This site poses a problem of greasy surface with charged edges. On the DUF480 domain-containing protein from Stenotrophomonas, helices and loops bring together Leu14, Leu22, Leu96, Leu105, Met106, Met109, Phe110, Leu117 and Leu121, while Arg13, Glu97, Glu101 and Gln102 sit among them. A binder has to cover the oily side chains and still give the polar ones suitable partners.

Target sequence: MAMSEYETAGEGRLSSTDIRVLGALIEKQDTSPESYPLTLNALVLACNQKTSREPVMNLTPGQVGQALRNLEAQGMTRLQMGSRADSWEQRVDKALELLTEQLVLMGLMFLLGPQTLNELLTR

The starting design was a 65-residue minibinder that laid two helices on this surface. In the first, Ile12, Met13 and Ile20 covered target leucines, while Lys23 formed a salt bridge with the target's Glu97. In the second, Ile36, Ile39 and Leu40 met the hydrophobic centre, and Glu38 paired with the target's Arg13.

Starting binder sequence: MDEKKVLFVKEIMEEVLEKIKKKIEKKENSEILESILEILEEGFEEFEKKVKKYYKTLDFEEEEE

Predicted starting complex, target first:
Amino acid sequence: MAMSEYETAGEGRLSSTDIRVLGALIEKQDTSPESYPLTLNALVLACNQKTSREPVMNLTPGQVGQALRNLEAQGMTRLQMGSRADSWEQRVDKALELLTEQLVLMGLMFLLGPQTLNELLTR
Amino acid sequence: MDEKKVLFVKEIMEEVLEKIKKKIEKKENSEILESILEILEEGFEEFEKKVKKYYKTLDFEEEEE
């Protein structure tokens, strides 16, 4: 199995949890902007969806929270303080200067990997 | 398989890879960018394999039937 190249995270590299968090934020920004940015609890549910996720994961709020803070330190997420609850947004398109379609495709790759092709070509 | 969709997706993936590679050449956040690049390159490689496999299967079916 050739799993080692993107799973062997070094200092500053992105973990599989980091990637899932970013993909979920990008997806929800694109498909559900009225519910975006996401609270921690909403993001945990988004990361753990049984559909449109490969693999299906069961991340805890602690794992997602740690990923959010790691990503924030690297400029990939941003905390927005709110009156009821804090929420999180992705900043990947700003960090990498991506156009909307580029960001969306990258988000799909983060959530689905090779299955992205099946999703795009079958529907 | 819609050939226009395949070409569009391929073009977008290539554009993203190029932007990331240029930022790495400028030595901006190299470790994060290399991590993202690795994920996208592996995904793109698998994408191309699936496209080739699909078209190869169609060729076999046309030759036999």

Structures and outcomes alike are computed, not measured: a structure prediction model scored each interface, and each verdict on binding rests on that score.

## Candidate 1: M1S

The first mutation replaced Met1, in the loop at the binder's N-terminus, where it lay against the target's Leu121. Annotation for M1S: probably a better binder, by the model's reckoning, and it became the current lead. Ser1 made no lasting contact of its own, and the neighbouring Asp2 took up the one with Leu121. The contacts don't explain the gain; at most they suggest that Met1 was dispensable.

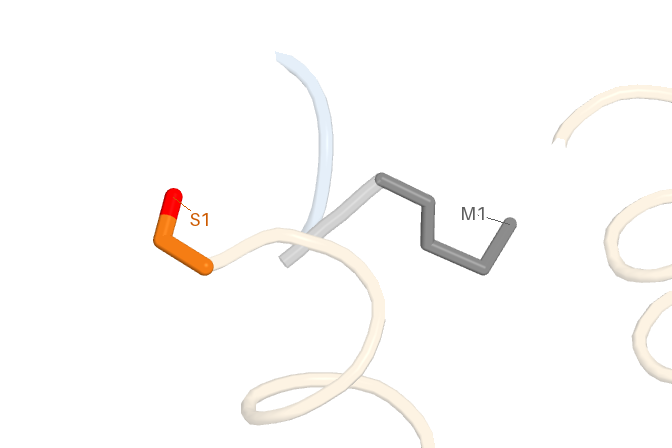
Close-up of M1S, with the old side chain gray and the new one orange; target residues are blue in these views, but none lies close enough to be drawn here. Only one of the repeated predictions is pictured each time, with dashes for its possible hydrogen bonds; the text goes by what most predictions agree on, which may be fewer bonds.

## Candidate 2: E15Q and I36F

Two mutations came together. On the first helix, Glu15 hydrogen-bonded to the target's Gln102; on the second, Ile36 touched Leu14. Swapping in both was predicted to leave the minibinder a stronger binder of the target, and the pair was carried forward. Gln15 kept its hydrogen bond, while Phe36 reached Leu14, Leu22, Met76, Val92, Leu96 and Phe110. The larger, aromatic side chain probably covered more of the oily surface, though the pair was never split to test this.

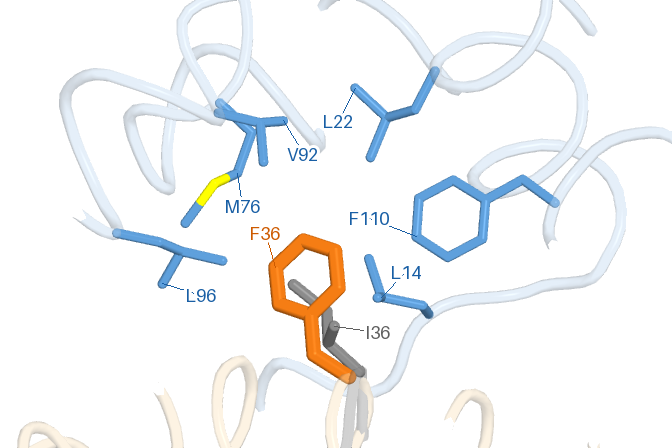
Close-up of I36F with the target's Leu14, Leu22, Met76, Val92, Leu96 and Phe110.

## Candidate 3: I32Q and I39F

Both mutations were on the second helix. Ile32 sat against the target's Gly12, Leu14, Gln74 and Met76, and Ile39 against Leu14 and Ile19. According to the prediction, the double variant bound the target worse than the current lead, which was kept. Gln32 held on to Gln74 and Met76 only; Phe39 kept Ile19 and added Met109 and Phe110. A polar side chain in place of Ile32 may have suited Leu14 poorly, but this candidate alone could not assign the loss.

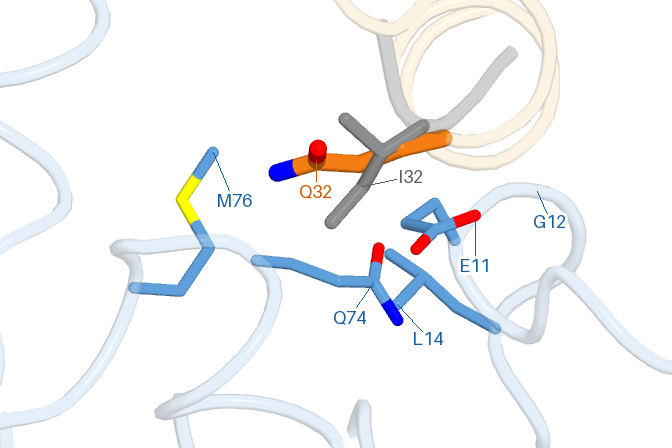
Close-up of I32Q with the target's Glu11, Gly12, Leu14, Gln74 and Met76.

## Candidate 4: V6I and L40K

Val6, on the first helix, made only marginal contact with the target's Leu117 and Leu121. Leu40, on the second, was set against Met106 and Phe110. In silico, V6I with L40K should lower affinity for the target by a wide margin, so the lead stayed. The model no longer placed the binder reliably, leaving no new contacts to read. A likely reason is the lysine, which would bring a positive charge to a patch of Met and Phe.

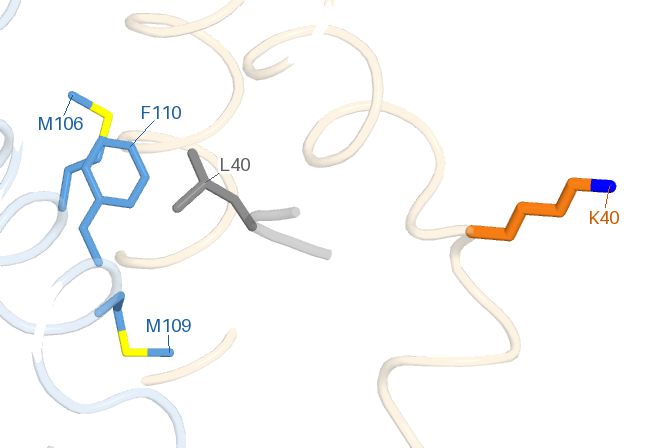
Close-up of L40K, laid onto the earlier design's pose, with the target's Met106, Met109 and Phe110.

## Candidate 5: K5I and I32V

Lys5, near the start of the first helix, hydrogen-bonded to the backbone of the target's Arg123. Ile32 was in the contacts already described. The paired change seemed, in the model, to do nothing, and the lead was unchanged. Ile5 turned to Leu121 instead, and Val32 kept Leu14, Gln74 and Met76. Valine is slightly smaller than isoleucine but just as oily, which may be why so little shifted.

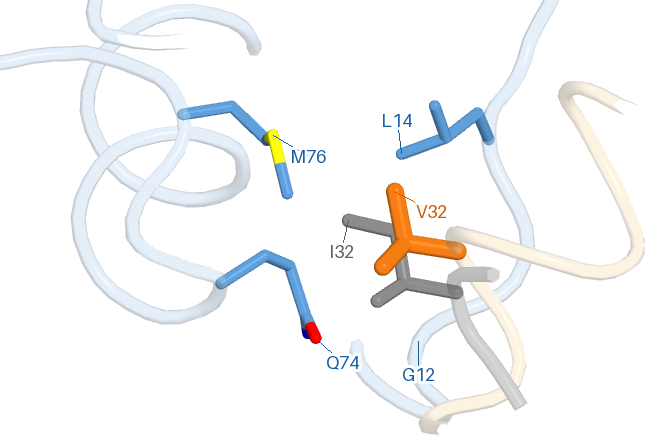
Close-up of I32V with the target's Gly12, Leu14, Gln74 and Met76.

## Candidate 6: I32V and K50A

I32V returned with a different partner. Lys50, late in the second helix, lay along the target's Pro114 and Leu117. Annotation for the pair: probably a neutral change, as computed, and the lead stood. Val32 again covered Leu14, Gln74 and Met76, while Ala50 kept Leu117 and gave up Pro114. The contact at position 50 apparently did not depend on the lysine's charge.

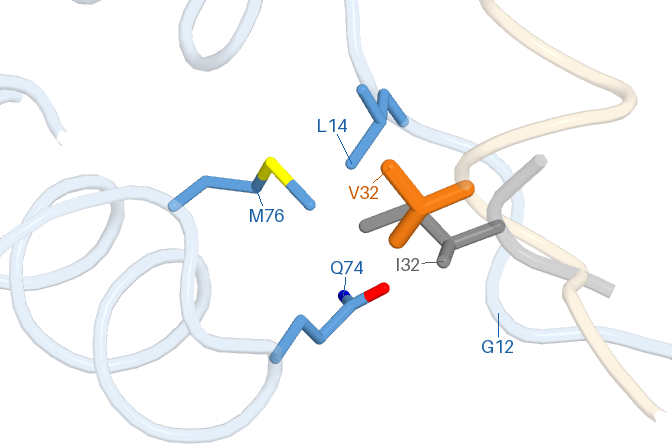
Close-up of I32V, here made alongside K50A, with the target's Gly12, Leu14, Gln74 and Met76.

## Candidate 7: M13A

Met13, on the first helix, covered the target's Leu105 and Met109. Swapping in M13A was predicted to leave an equally good binder, and the lead did not change. Ala13 had only a faint touch on Leu105, but the binder's Phe44 moved against that leucine and Phe8 against Glu101. Those new contacts may have made up for the missing side chain.

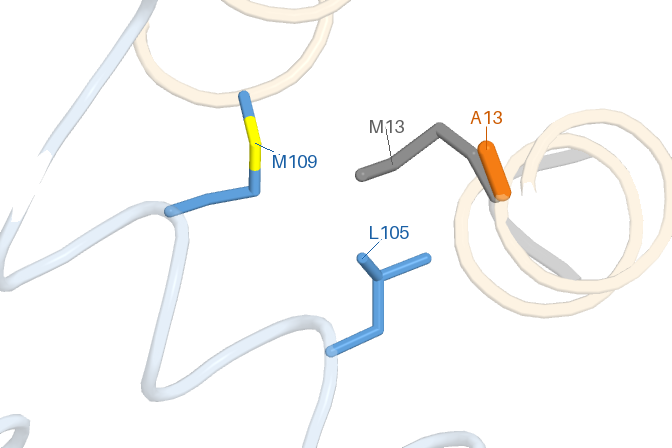
Close-up of M13A with the target's Leu105 and Met109.

## Candidate 8: I20R

Ile20, further along the first helix, was pressed against the target's Leu96. According to the prediction, the I20R variant bound the target far worse than the current lead, and it was dropped. The model could not settle on a dependable placement, so Arg20 has no contacts worth interpreting. Putting a charged side chain where an oily one had met a leucine is the probable cause.

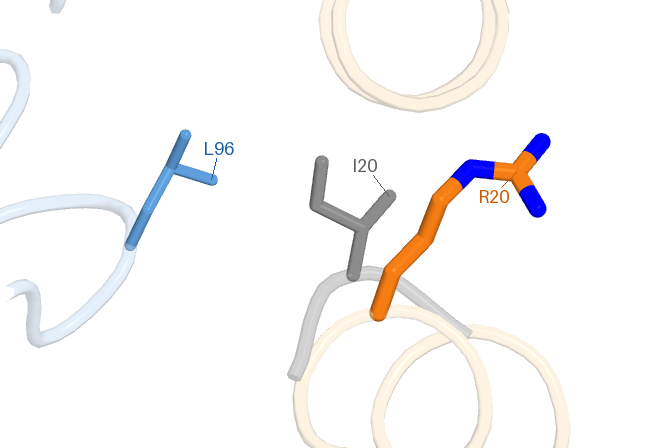
Close-up of I20R with the target's Leu96.

## Candidate 9: Q15N

This mutation revisited Gln15, which hydrogen-bonded to the target's Gln102. In silico, Q15N should lower affinity for the target, and the lead was retained. Asn15 barely reached Gln102 and lost the hydrogen bond. Asparagine has the same amide on a shorter side chain, so reach is the likely issue. Several second-helix contacts also shifted, including the loss of Leu40 against Phe110.

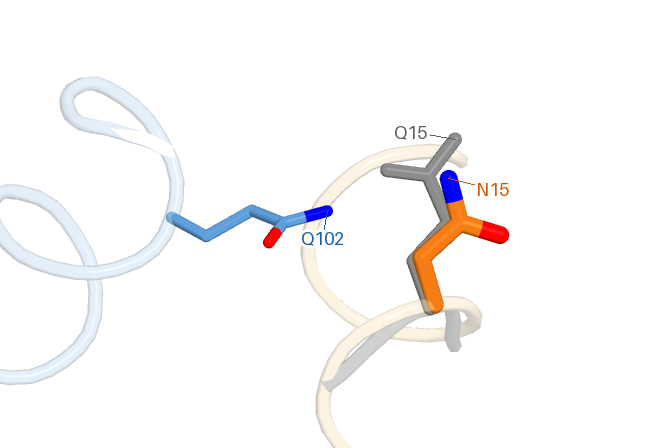
Close-up of Q15N with the target's Gln102.

## Candidate 10: E31N and F36Y

Glu31, on the second helix, touched the target's Gly12 and sat near Glu11, a like charge. Phe36 filled the pocket lined by Leu14, Leu22, Met76, Val92, Leu96 and Phe110. The double change seemed to hurt predicted binding, and the lead stayed. Asn31 kept Gly12 without the like charge, and Tyr36 kept every Phe36 contact and added Met106. Contacts alone therefore don't explain the drop; tyrosine's polar hydroxyl in oily surroundings is one possibility.

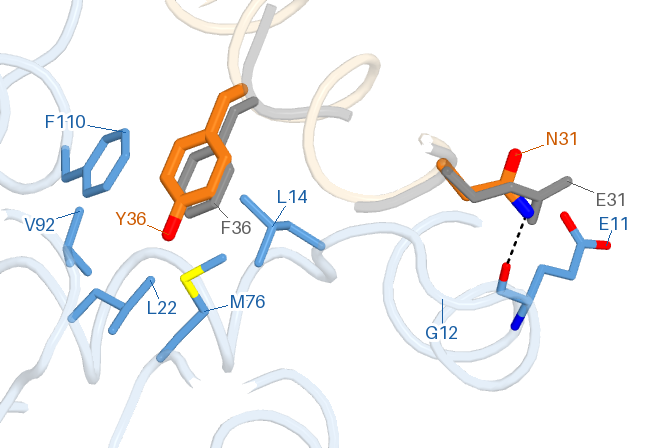
Close-up of F36Y and E31N with the target's Glu11, Gly12, Leu14, Leu22, Met76, Val92 and Phe110.

## Candidate 11: L40M

Position 40 came up again, with Leu40 still against the target's Met106 and Phe110. Annotation for L40M: probably a neutral change, on the computed score, so the lead held. Met40 kept Met106 and exchanged Phe110 for Met109. Ser35 lost its contacts with Arg13 and Leu14, yet the score hardly moved. One flexible, oily side chain had replaced another, which may be why.

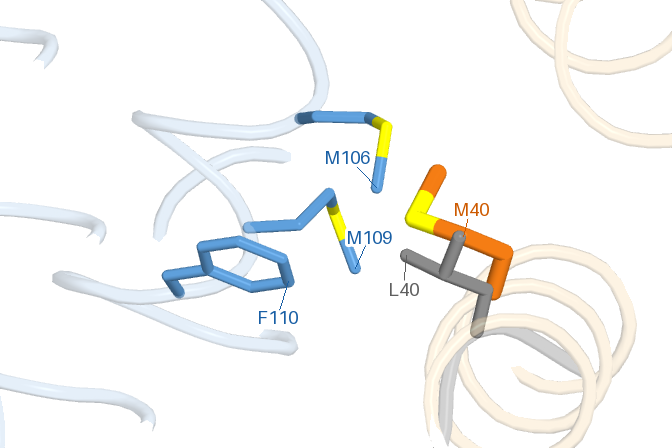
Close-up of L40M with the target's Met106, Met109 and Phe110.

## Candidate 12: I12Y and I20F

Both mutations fell on the first helix. Ile12 covered the target's Glu101, Gln102 and Leu105; Ile20 covered Leu96. Swapping in the two aromatics was predicted to leave a much weaker binder of the target, and the lead remained. Again there was no trustworthy pose to read. Both new side chains are bulkier than isoleucine and may not have fitted, but which one did the damage is unknown.

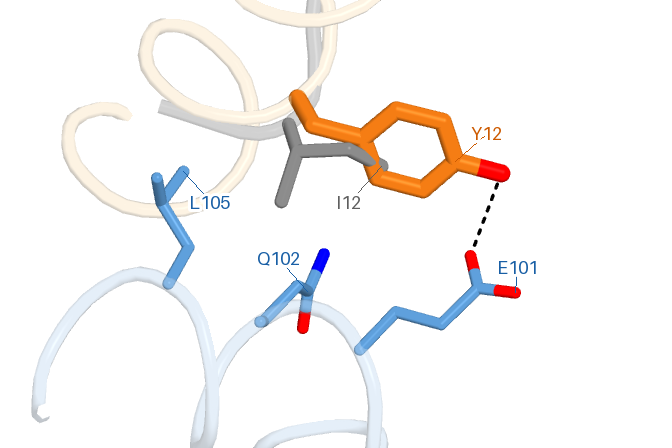
Close-up of I12Y with the target's Glu101, Gln102 and Leu105.

## Candidate 13: I39F

I39F was now tried by itself, replacing the Ile39 that touched the target's Leu14 and Ile19. According to the prediction, this variant bound the target no differently from the current lead, which stayed in place. Phe39 kept Ile19, left Leu14 and gained Met109 and Phe110, one oily set for another. The result shifts suspicion for candidate 3 towards I32Q.

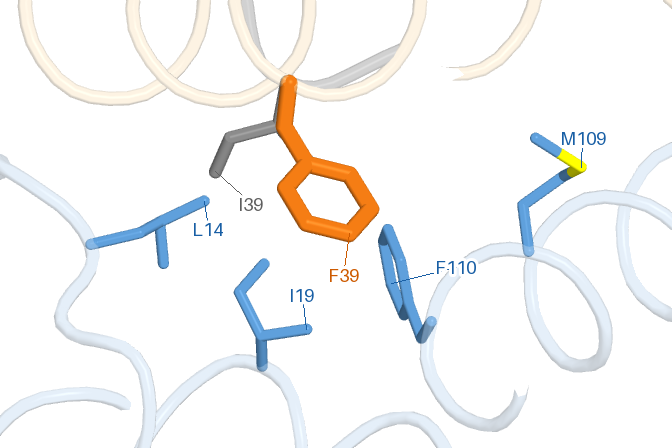
Close-up of I39F with the target's Leu14, Ile19, Met109 and Phe110.

## Candidate 14: V6I and F47L

V6I reappeared, this time with a mutation at Phe47, a second-helix residue resting on the target's Leu117. In silico, the pair should not alter affinity for the target, and the lead was kept. Ile6 made firmer contact with Leu117 and Leu121, and Leu47 stayed on Leu117. All the side chains involved are oily, which fits a flat result. It also makes L40K the likelier culprit in candidate 4.

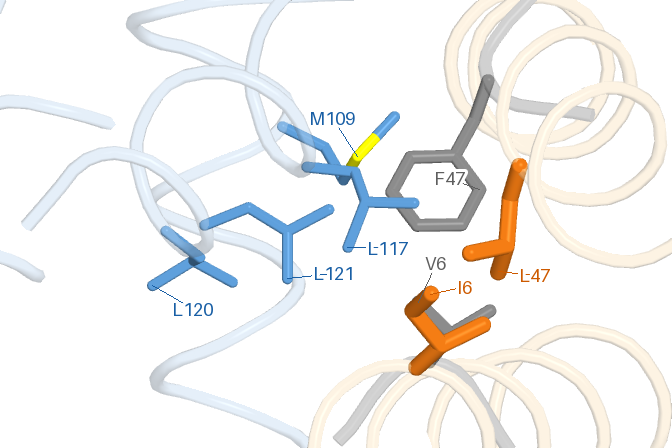
Close-up of V6I and F47L with the target's Met109, Leu117, Leu120 and Leu121.

## Candidate 15: V9S

Val9, on the first helix, touched the target's Leu105 and Leu120. The V9S change seemed to do nothing to predicted binding, and the lead carried on. Ser9 kept Leu105 but let go of Leu120, which the binder's Phe47 then covered. That replacement contact may explain why a small polar side chain was tolerated.

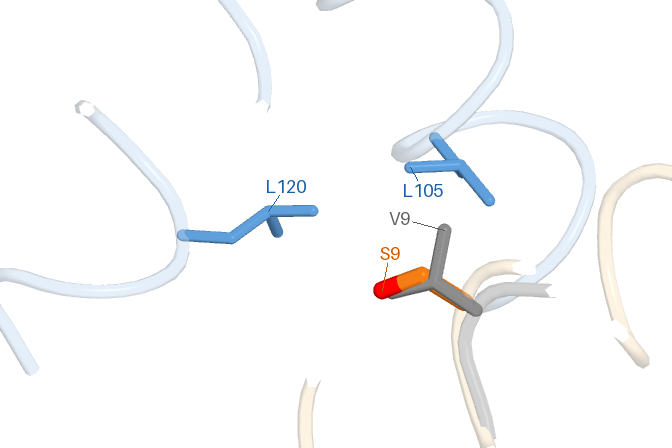
Close-up of V9S with the target's Leu105 and Leu120.

## Candidate 16: F36W

Phe36 was in its pocket of Leu14, Leu22, Met76, Val92, Leu96 and Phe110 when tryptophan took its place. Annotation for F36W: probably a worse binder, according to the model, so the lead stayed. Trp36 kept all those contacts, added Met106 and hydrogen-bonded to Gln74. Elsewhere, Met13 lost Leu105, and Ile32 lost Leu14 and Met76. The larger ring system may have displaced its neighbours.

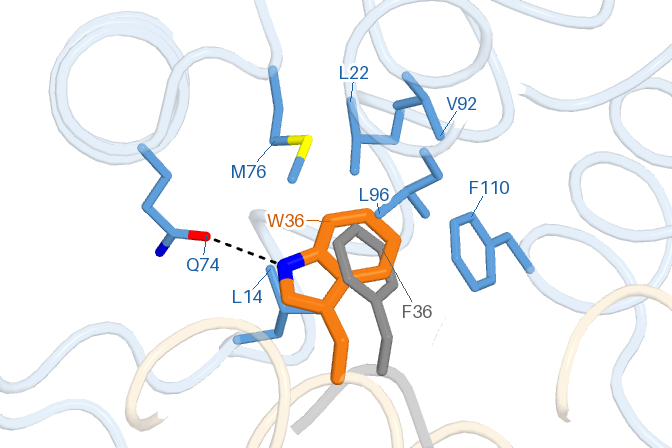
Close-up of F36W with the target's Leu14, Leu22, Gln74, Met76, Val92, Leu96 and Phe110.

## Candidate 17: G43V

Gly43, on the second helix, only grazed the target's Met109. Swapping in G43V was predicted to leave a stronger binder of the target, and the variant became the current lead. Val43 covered Met109 and Gly113, Phe47 extended to Met109 and Thr116, and Val16 reached Leu98. An oily side chain where glycine had none probably helped to cover Met109.

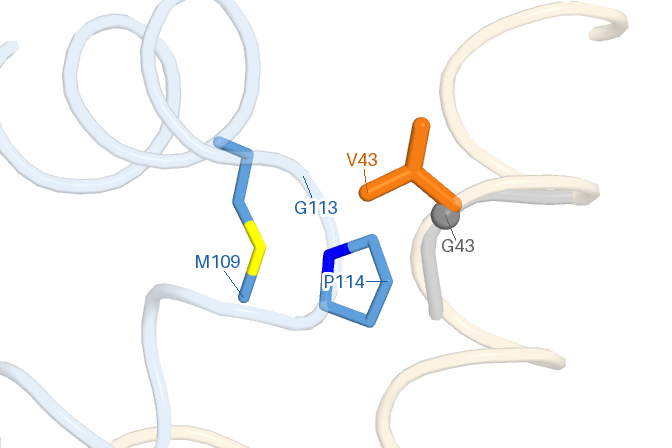
Close-up of G43V with the target's Met109, Gly113 and Pro114.

## Candidate 18: E46Y

Glu46, on the second helix, lay against the target's Pro114. According to the prediction, the E46Y variant bound the target worse than the current lead, which was kept. Tyr46 still met Pro114, so the local contact doesn't explain the loss. More distant contacts lapsed, among them Val16 with Leu98 and Phe36 with Val92, but whether they caused the drop is unclear.

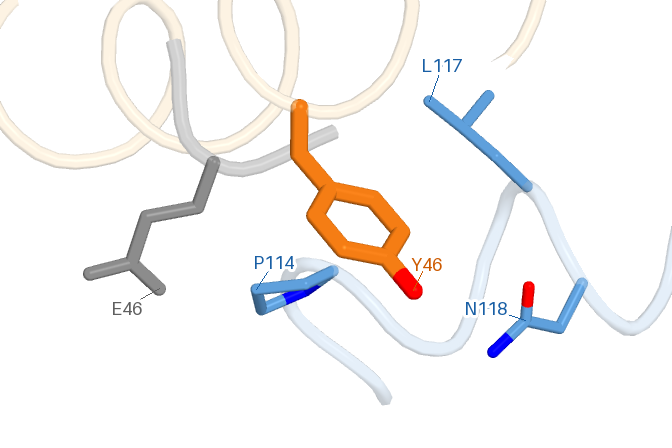
Close-up of E46Y with the target's Pro114, Leu117 and Asn118.

## The final design

The best design overall was the lead from candidate 17, carrying M1S, E15Q, I36F and G43V. It was predicted to bind far better than the starting design, with a confidently modelled interface.

Final binder sequence: SDEKKVLFVKEIMEQVLEKIKKKIEKKENSEILESFLEILEEVFEEFEKKVKKYYKTLDFEEEEE

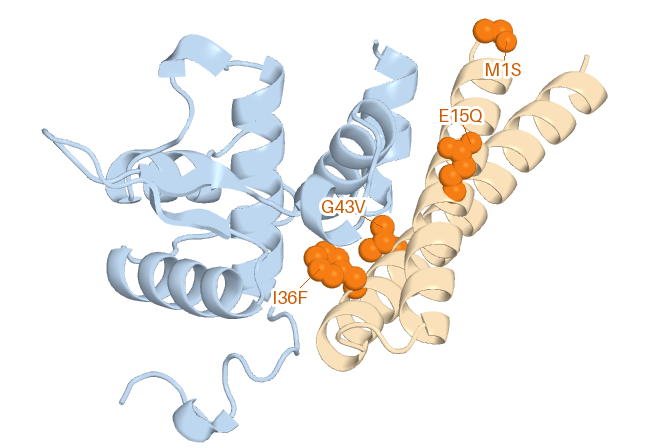
The whole final complex, with the target pale blue, the binder pale orange and the side chains that differ from the start shown as orange spheres.

## What this target wants from a binder

The predictions favor an oily centre whose side chains fit closely. At position 36, phenylalanine looks best placed to fill the pocket of Leu14, Leu22, Met76, Val92, Leu96 and Phe110. Its arrival coincided with E15Q, so its own share of that gain is unproven. Tryptophan fared worse there, as did tyrosine alongside E31N, although both kept the pocket contacts.

Around that centre, position 20 wants an uncharged, oily side chain against Leu96; arginine was predicted to be very damaging, and phenylalanine remains doubtful because it was tried only with I12Y. Position 40 accepts leucine or methionine beside Met106, while lysine is best avoided, with slight doubt because V6I came with it. Position 32 accepted valine in two pairs, whereas glutamine looks unfavorable. Valine at position 43 adds useful cover over Met109.

At the polar edge, position 15 needs a side chain long enough to hydrogen-bond with Gln102: glutamine does so, and asparagine falls short. The salt bridges from Lys23 to Glu97 and from Glu38 to Arg13 persisted into the final model and suit the charges there, but neither was tested by mutation.

Other positions look more forgiving. Single changes at 9, 13 and 39 were predicted to be neutral, as were paired changes involving 5, 47 and 50. Glu46 is better left alone than changed to tyrosine, for reasons the contacts don't reveal. On these predictions, effort is best spent on fitting the oily centre and keeping charge out of it.